The target is a response regulator transcription factor from Actinomycetes, possibly a single domain of it: MTSGRRVVAPDVALLVSAGSPSPFTPREAEILAPAAEGEGPAETAGRLHLSTGTVRNHLLAAVQKTGARNRLDAIRIARRKGWL

Our starting binder is an antibody Fv: VH: QVQLVQSGAEVKKPGSSVKVSCKASGGTFSYYVISWVRQAPGQGLEWMGGIFSTGDGKNYAQKFQGRVTITADESTSTAYMELSSLRSEDTAVYYCARFDLSDDDDDDPDDKLKLIWGQGTTVTVSS VL: QSALTQPASVSASPGQSITISCTGTSSDIGDDNFVSWYQQHPGKAPKLLIFDDNKRASGVSHRFSGSKSGNTASLTISGLQAEDEADYYCSSLSVDLYGVFGTGTKVTVL

In silico complex, binder last:
Amino acid sequence: MTSGRRVVAPDVALLVSAGSPSPFTPREAEILAPAAEGEGPAETAGRLHLSTGTVRNHLLAAVQKTGARNRLDAIRIARRKGWL
Amino acid sequence: QVQLVQSGAEVKKPGSSVKVSCKASGGTFSYYVISWVRQAPGQGLEWMGGIFSTGDGKNYAQKFQGRVTITADESTSTAYMELSSLRSEDTAVYYCARFDLSDDDDDDPDDKLKLIWGQGTTVTVSS
Amino acid sequence: QSALTQPASVSASPGQSITISCTGTSSDIGDDNFVSWYQQHPGKAPKLLIFDDNKRASGVSHRFSGSKSGNTASLTISGLQAEDEADYYCSSLSVDLYGVFGTGTKVTVL
């Protein structure tokens, strides 16, 4: 008899193991991920067909969403949380 | 219509502190950088520091390290700048300015209120 | 951490064009920095002219244009008019929340 099977909450386990959901919009992720690999705002703007000001704006917004004090800390936090 | 409304003029003695407030009126205080800038009589504009509107990230000009504290309270839509150990050279007009981080799906629209300034707060330090 | 370098003064006759330079280190004026330009008449608060390196603020004449190349930003005023006589400041804000202003330039209309 297989009665007494423990109710395992795989969704809860996955949430714990994966951390919090990403706070980034798709555009913010498209900008922060290359920045984490050393790509500059002008290069990213050219590749995404955006103005450089738009890229810098999204980068600042992403940093704010991590609670970090600067971009390097934001990248470190995002990598640790699995958001990148 | 969003405005930045600063606290009123202050007269202070040397060695005291001043705390200037900057409140967003007519809107929310989300997704901004708030900068503090001052101008002494007959002098240029001088950046003092900046903070995310969430209050989480901040930076200060090296000249003011140790004397300035900048905070933001997102729930009240208010940023603060406190300058301690005042001296006569701190007599100036103090401004807050807001840089908009929100709503940028493509190229930045011209004519948006990307940067707006408060009306300024005059601080006079005299013995 | 120095202010951005601007010429102390520039003068020209009505109808001429002038360019004001604003020079900093690569960390002050570079790929990571928003550059803005402000006009200030005596006794008045600063007025935003240019933001995001080259975008005009609302209501600013097309006689004003901004550019950025290398570690130098430039403000150009074409068709110089008497009311353009003022102090002009550049500023930068980095994506890491560090700001700085230029030393200021007095423009005189001859």

The site is largely helical. Target R56 is surrounded by light-chain residues, and target R71 forms salt bridges with light-chain D32 and D96. Heavy-chain F52 and L101 cover the stretch from target L60 to Q64. Numbering runs sequentially along each chain.

All structures and binding effects here come from a computer model, not from measurement. Each trial mutates the parent sequence, meaning the best design so far.

## Trial 1: CDR-L1 and CDR-L3

We begin with light-chain D32T+F34R+L97F. D32 pairs with target R71, F34 lies against target G53, R56, N57 and L60, and L97 grazes that same leucine.

The result is a large predicted loss. The model cannot place the antibody reliably, so we have no new contacts to inspect. Plausibly, removing an acid and adding an arginine suits this arginine-bearing surface poorly.

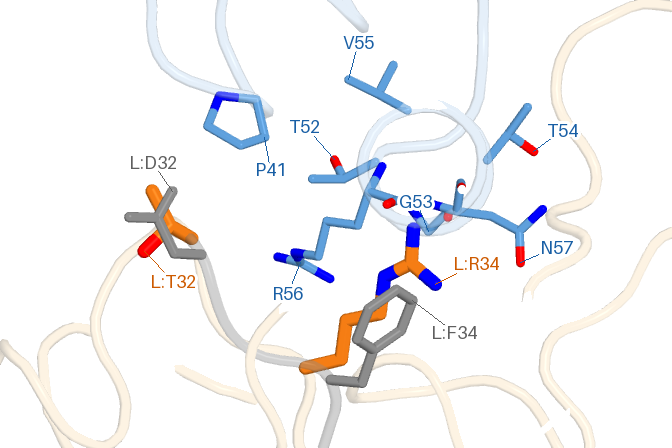
Light-chain F34R+D32T is overlaid on the parent pose near target P41, R56 and N57, with old side chains gray, new ones orange and target residues blue. Only one of the repeated predictions is pictured each time, with dashes for its possible hydrogen bonds; only those that persist from model to model count as bonds in the text.

## Trial 2: Aspartates in CDR-H3

Next comes heavy-chain D104P+D108S. D104 skims target T54 and H58, while D108 has no stable partner.

This gives a predicted loss. The proline meets target T25 and heavy-chain D107 pairs with target R27, but heavy-chain L101 and K114 lose their hydrogen bonds to target N57. Those bonds may outweigh the additions.

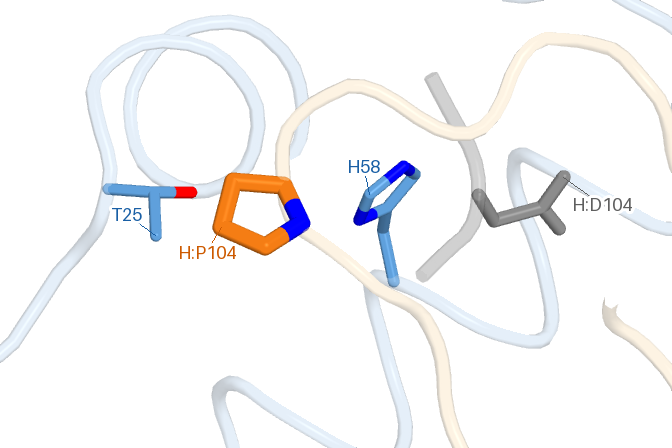
Heavy-chain D104P appears near target T25 and H58, with the parent overlaid on the new pose.

## Trial 3: CDR-H2

In heavy-chain F52Y+D56P, the original phenylalanine rests on target L60, V63 and Q64, and the aspartate on target G67.

Predicted binding is essentially unchanged, and we keep the parent sequence. Tyrosine preserves the ring's contacts, while proline reaches target G67 and A68. The patch apparently accepts either aromatic ring.

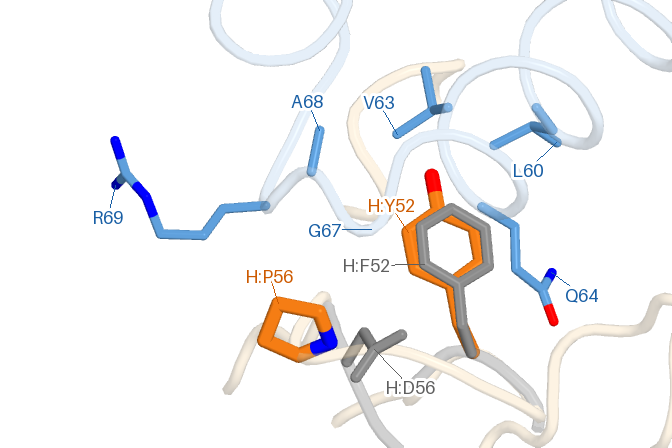
Heavy-chain F52Y+D56P is shown with target L60, V63, Q64, G67 and A68.

## Trial 4: Acids on both chains

Now take heavy-chain D106L with light-chain D32L+D96Q. D106 brushes target H49, L50 and T54. Both light-chain acids pair with target R71, and D96 also hydrogen-bonds to its backbone and touches target N70.

A large predicted loss follows, with no dependable pose. Neutral side chains cannot form those salt bridges, which is a likely cause.

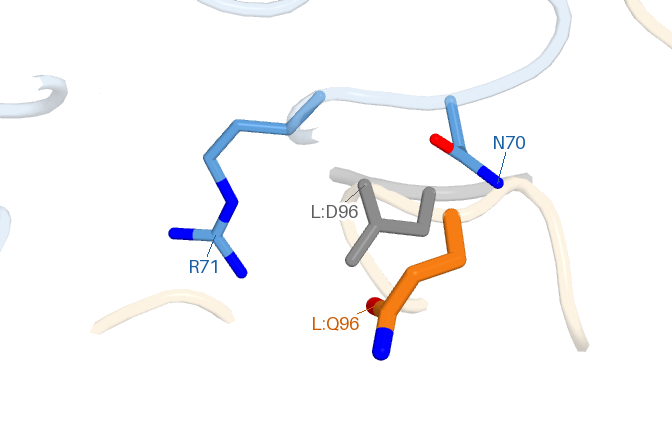
Light-chain D96Q is superimposed on the parent pose beside target N70 and R71.

## Trial 5: CDR-H3 and CDR-L1

Here heavy-chain D106P+D108V joins light-chain D32T. D106 lightly touches the target, D108 makes no lasting contact, and D32 has its salt bridge to target R71.

The predicted loss is large, and the binding arrangement is uncertain. Every variant lacking light-chain D32 has fared badly, though always alongside other mutations.

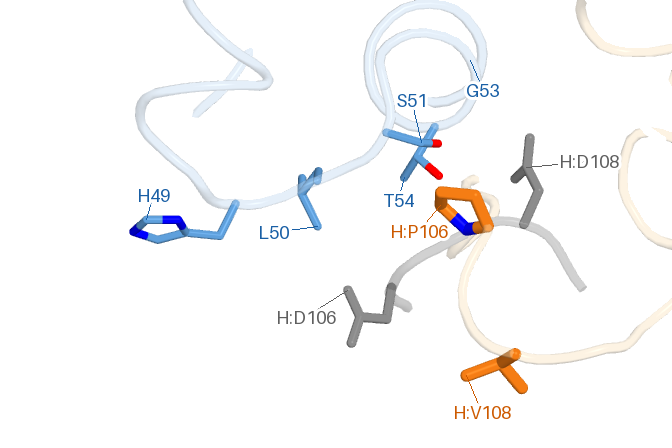
Heavy-chain D106P+D108V is laid over the parent pose near target H49, L50 and T54.

## Trial 6: CDR-H2 and CDR-L3

Consider heavy-chain G57F with light-chain D96L. The glycine sits at the fringe of target A68 and R69; the aspartate engages target N70 and R71.

We get a large predicted loss and no settled pose. Leucine cannot replace the acid's polar bonds, and a ring may not fit where glycine sat.

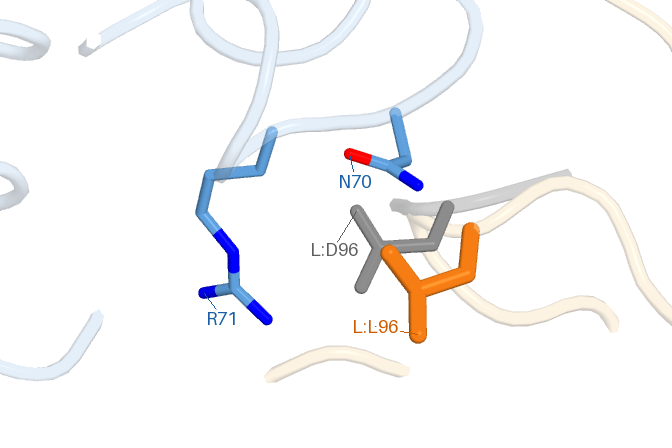
Light-chain D96L is placed on the parent pose next to target N70 and R71.

## Trial 7: Around target Q64 and L60

This trial combines heavy-chain Y32F+S53Y with light-chain L97D. Both heavy-chain residues graze target Q64, and L97 just reaches target L60.

Together they bring a large predicted loss, without a reliable structure. Such faint contacts explain little, although added bulk, or a charge beside a leucine, could be responsible.

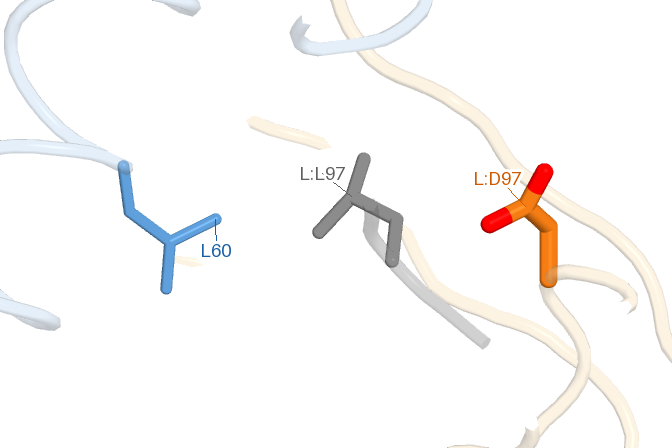
Light-chain L97D is overlaid on the parent pose beside target L60.

## Trial 8: Around target K65 and Q64

We turn to heavy-chain Y31K+T54N with light-chain S94D. Y31 leans on target K65, T54 on target Q64, and S94 skims target L60.

The model returns a large predicted loss. The new lysine sits near target K65, suggesting charge repulsion. The other mutated positions keep their contacts, but heavy-chain L101 loses its hydrogen bond to target N57 and its contact with target A61.

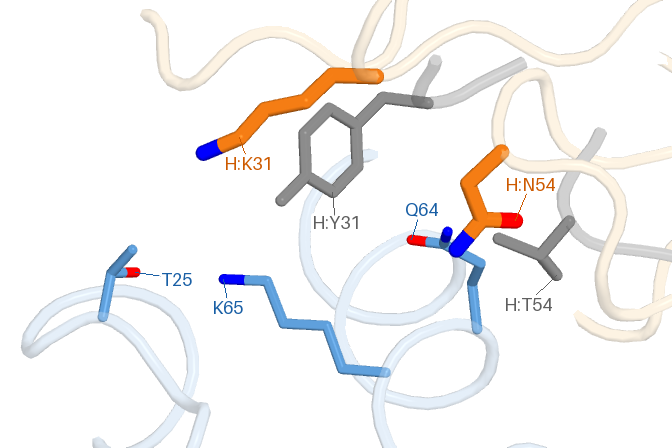
Heavy-chain Y31K+T54N is shown with target T25, Q64 and K65.

## Trial 9: Within CDR-L1

Light-chain D31F+F34D swaps an acid and a ring. D31 touches target P41 and hydrogen-bonds to target A42 and R56; F34 covers target G53, R56, N57 and L60.

The swap produces a large predicted loss, and no convincing pose emerges. Composition is unchanged, so the placement of polar and nonpolar groups presumably matters.

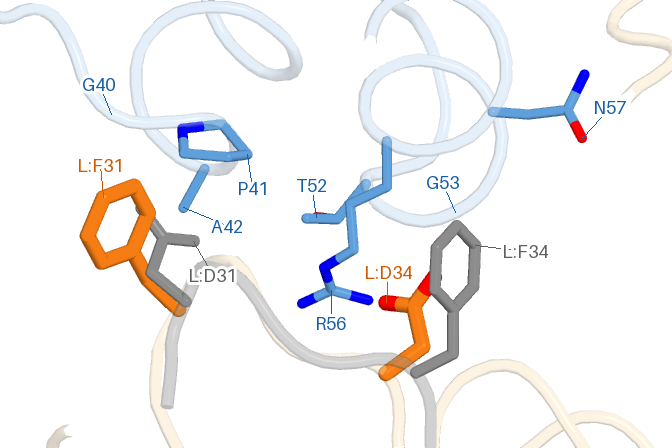
Light-chain D31F+F34D is set on the parent pose near target P41, A42, R56 and N57.

## Trial 10: Rings and an acid

Now we pair heavy-chain Y32N with light-chain F34H+D96L. Y32 brushes target Q64, F34 lies along the helix around target R56, and D96 holds target R71.

Again the predicted loss is large, with the placement unresolved. Light-chain D96L recurs from trial 6, making the missing salt bridge a suspect, though either ring replacement could contribute.

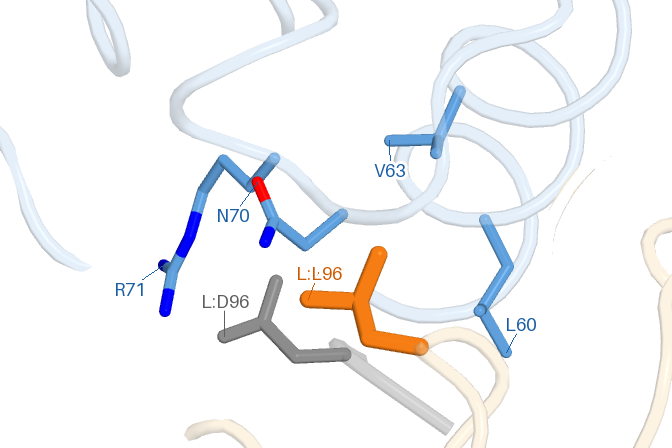
Light-chain D96L is superimposed on the parent pose with target L60, V63, N70 and R71.

## Trial 11: Backbone contacts

Next is heavy-chain L101P with light-chain D31N. L101 covers target L60 and A61, and its backbone hydrogen-bonds to target N57. D31 contacts target P41, A42 and R56.

This is a large predicted loss, leaving no trustworthy pose. Proline lacks a backbone amide hydrogen and restricts the loop, so it may disrupt the bond to target N57. The lost light-chain charge may also matter.

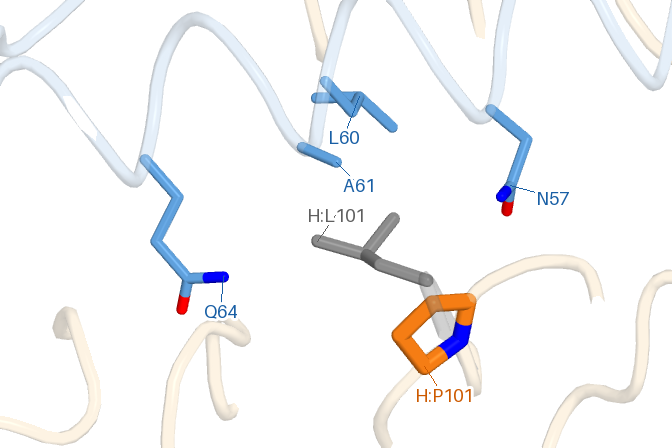
Heavy-chain L101P is laid over the parent pose beside target N57, L60, A61 and Q64.

## Trial 12: CDR-H2 and CDR-H3

In heavy-chain T54N+D105W, the threonine starts against target Q64, and the aspartate only just meets target R27.

We see a large predicted loss. The antibody shifts, neither new residue holds a contact, and heavy-chain L101 and light-chain F34 leave target A61 and G53, respectively. Perhaps the bulky tryptophan rearranges its loop, but its effect is not isolated.

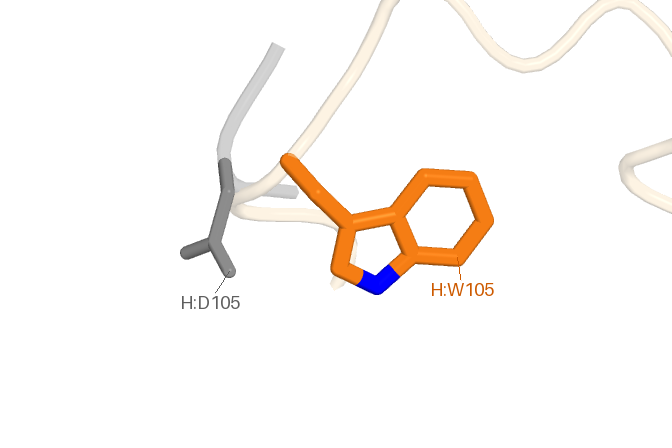
Heavy-chain D105W is shown with the parent overlaid on the new pose and no target residue near enough to draw.

## Trial 13: Side-chain size

Take heavy-chain F99G with light-chain V95F. F99 grazes target N57 and L60, while V95 nestles against target R56 and L59.

The pair yields a large predicted loss, and the model finds no clear docking. Glycine may remove support for CDR-H3, while phenylalanine may crowd the valine's space.

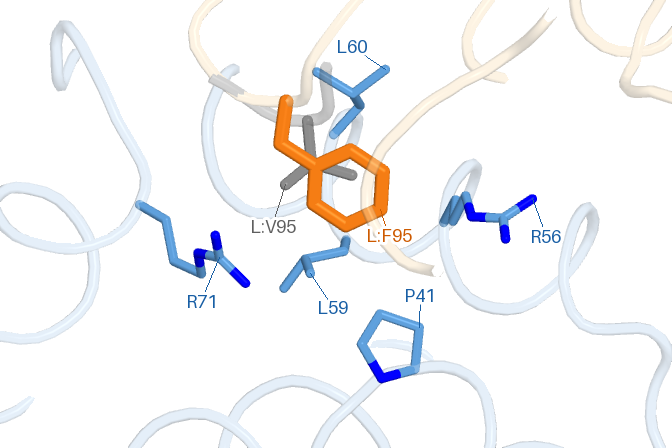
Light-chain V95F is placed on the parent pose among target R56, L59, L60 and R71.

## Trial 14: Beside target L60

Here we have heavy-chain F52Q with light-chain S94V. F52 spans target L60, V63 and Q64, and S94 lightly touches target L60.

Another large predicted loss results, with no credible pose. Since tyrosine is tolerated at heavy-chain position 52, losing the aromatic surface is a reasonable explanation.

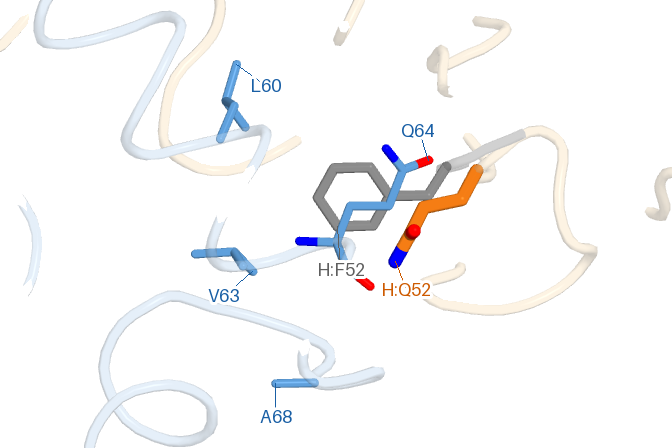
Heavy-chain F52Q is overlaid on the parent pose near target L60, V63 and Q64.

## Trial 15: Around target N57

Now comes heavy-chain F29S+S102P with light-chain F34L. F29 has no persistent target contact, S102 brushes target N57, and F34 rests on target G53, R56, N57 and L60.

This brings a predicted gain, and all three mutations enter the parent sequence. The pose shifts: proline settles against target N57 and H58, and leucine against target T52 and R56. The backbones of heavy-chain Y32 and S53 now hydrogen-bond to target Q64, while heavy-chain L101 and K114 give up their bonds to target N57. Better packing may compensate, though no single mutation can take the credit.

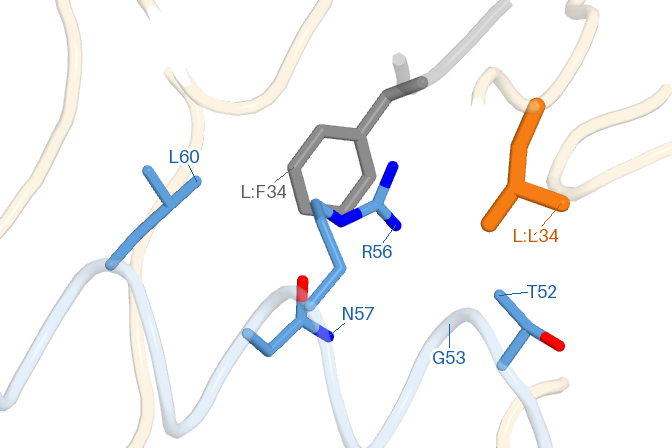
Light-chain F34L is shown with target T52, G53, R56, N57 and L60.

## Trial 16: A leucine and longer acids

On the new parent sequence we try heavy-chain F52L+D104E with light-chain D31E. F52 covers target L60, V63 and Q64. D104 skims target T25 and H58, and D31 target A42 and T52.

The outcome is a large predicted loss. In a shifted pose both glutamates find contacts, but leucine retains only target Q64, whose bonds to heavy-chain Y32 and S53 disappear. This again suggests that the patch favors a ring.

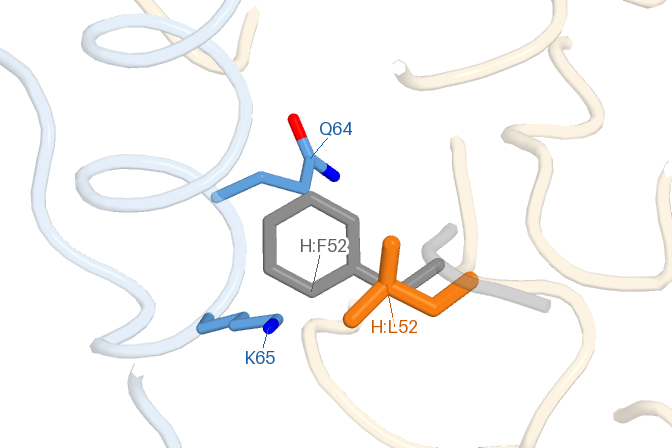
Heavy-chain F52L appears near target Q64 and K65, with the parent overlaid on the new pose.

## Trial 17: Smaller side chains

Consider heavy-chain Y31M+D104S with light-chain V95A. Y31 lies against target Q64 and K65, D104 grazes target T25 and H58, and V95 contacts target R56 and R71.

It comes out as a predicted loss. Methionine adds target A61, alanine trades target R56 for L59, and light-chain D96 gains contacts. However, heavy-chain Y32 and S53 lose their bonds to target Q64, and heavy-chain L101 leaves target N57. These mixed changes offer no clear explanation.

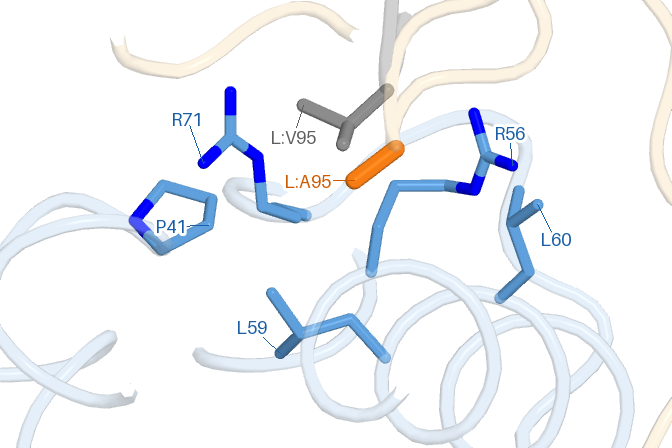
Light-chain V95A is shown among target P41, R56, L59, L60 and R71.

## Trial 18: Position 54 on each chain

We combine heavy-chain T54N with light-chain N54S. The threonine now only brushes target Q64, and the light-chain asparagine has no regular target partner.

The result is a predicted gain, and both mutations are kept. Heavy-chain N54 lies against target Q64 and hydrogen-bonds to its backbone, while the backbone bonds from heavy-chain Y32 and S53 are lost. Light-chain S54 makes no steady contact. The new bond is a plausible cause, but heavy-chain T54N also appears in the losses of trials 8 and 12, so any benefit seems to depend on context.

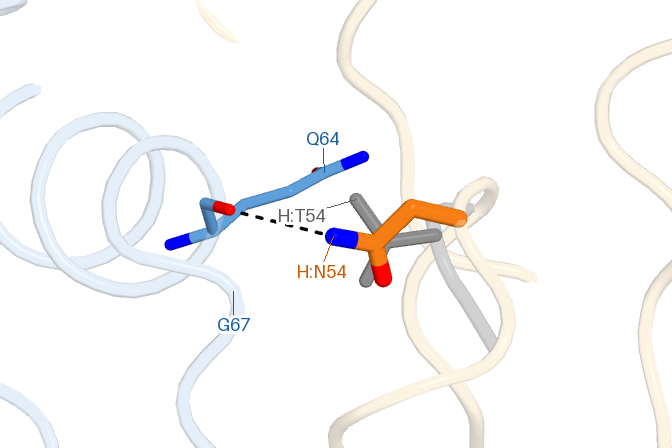
Heavy-chain T54N is shown beside target Q64 and G67.

## The resulting design

The best design carries heavy-chain F29S+T54N+S102P and light-chain F34L+N54S. It shows a large predicted gain over the start, with a confidently modelled interface.

Its sequence is: VH: QVQLVQSGAEVKKPGSSVKVSCKASGGTSSYYVISWVRQAPGQGLEWMGGIFSNGDGKNYAQKFQGRVTITADESTSTAYMELSSLRSEDTAVYYCARFDLPDDDDDDPDDKLKLIWGQGTTVTVSS VL: QSALTQPASVSASPGQSITISCTGTSSDIGDDNLVSWYQQHPGKAPKLLIFDDSKRASGVSHRFSGSKSGNTASLTISGLQAEDEADYYCSSLSVDLYGVFGTGTKVTVL

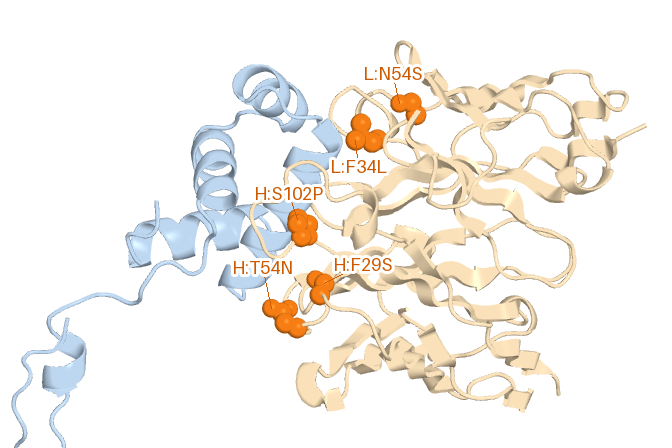
The whole final complex shows the target in pale blue, the binder in pale orange and the mutated side chains as orange spheres.

So what does this target want? The predictions favor a nonpolar center over target L60, A61 and V63, supplied by an aromatic ring at heavy-chain position 52 together with heavy-chain F99 and L101. Beside it, heavy-chain Y31 covers target Q64 and K65, and the small polar heavy-chain S53 and N54 hydrogen-bond to that glutamine. Heavy-chain P102 and light-chain L34, which arrive together, provide compact packing along the helix from target T52 to H58.

Around the target's arginines, the predictions favor acids and hydrogen-bond partners. In the final model, light-chain D96 pairs with target R71 and heavy-chain D107 with target R27. Light-chain D32 now hydrogen-bonds to target A42 and R56, while light-chain V95 fits against target R56, L59 and R71.

The predictions argue against removing light-chain D32 or D96, putting positive charge near target R56 or K65, losing the ring at heavy-chain position 52, placing proline at heavy-chain position 101, or resizing light-chain V95. Because every trial changes several residues, each of these preferences remains an inference.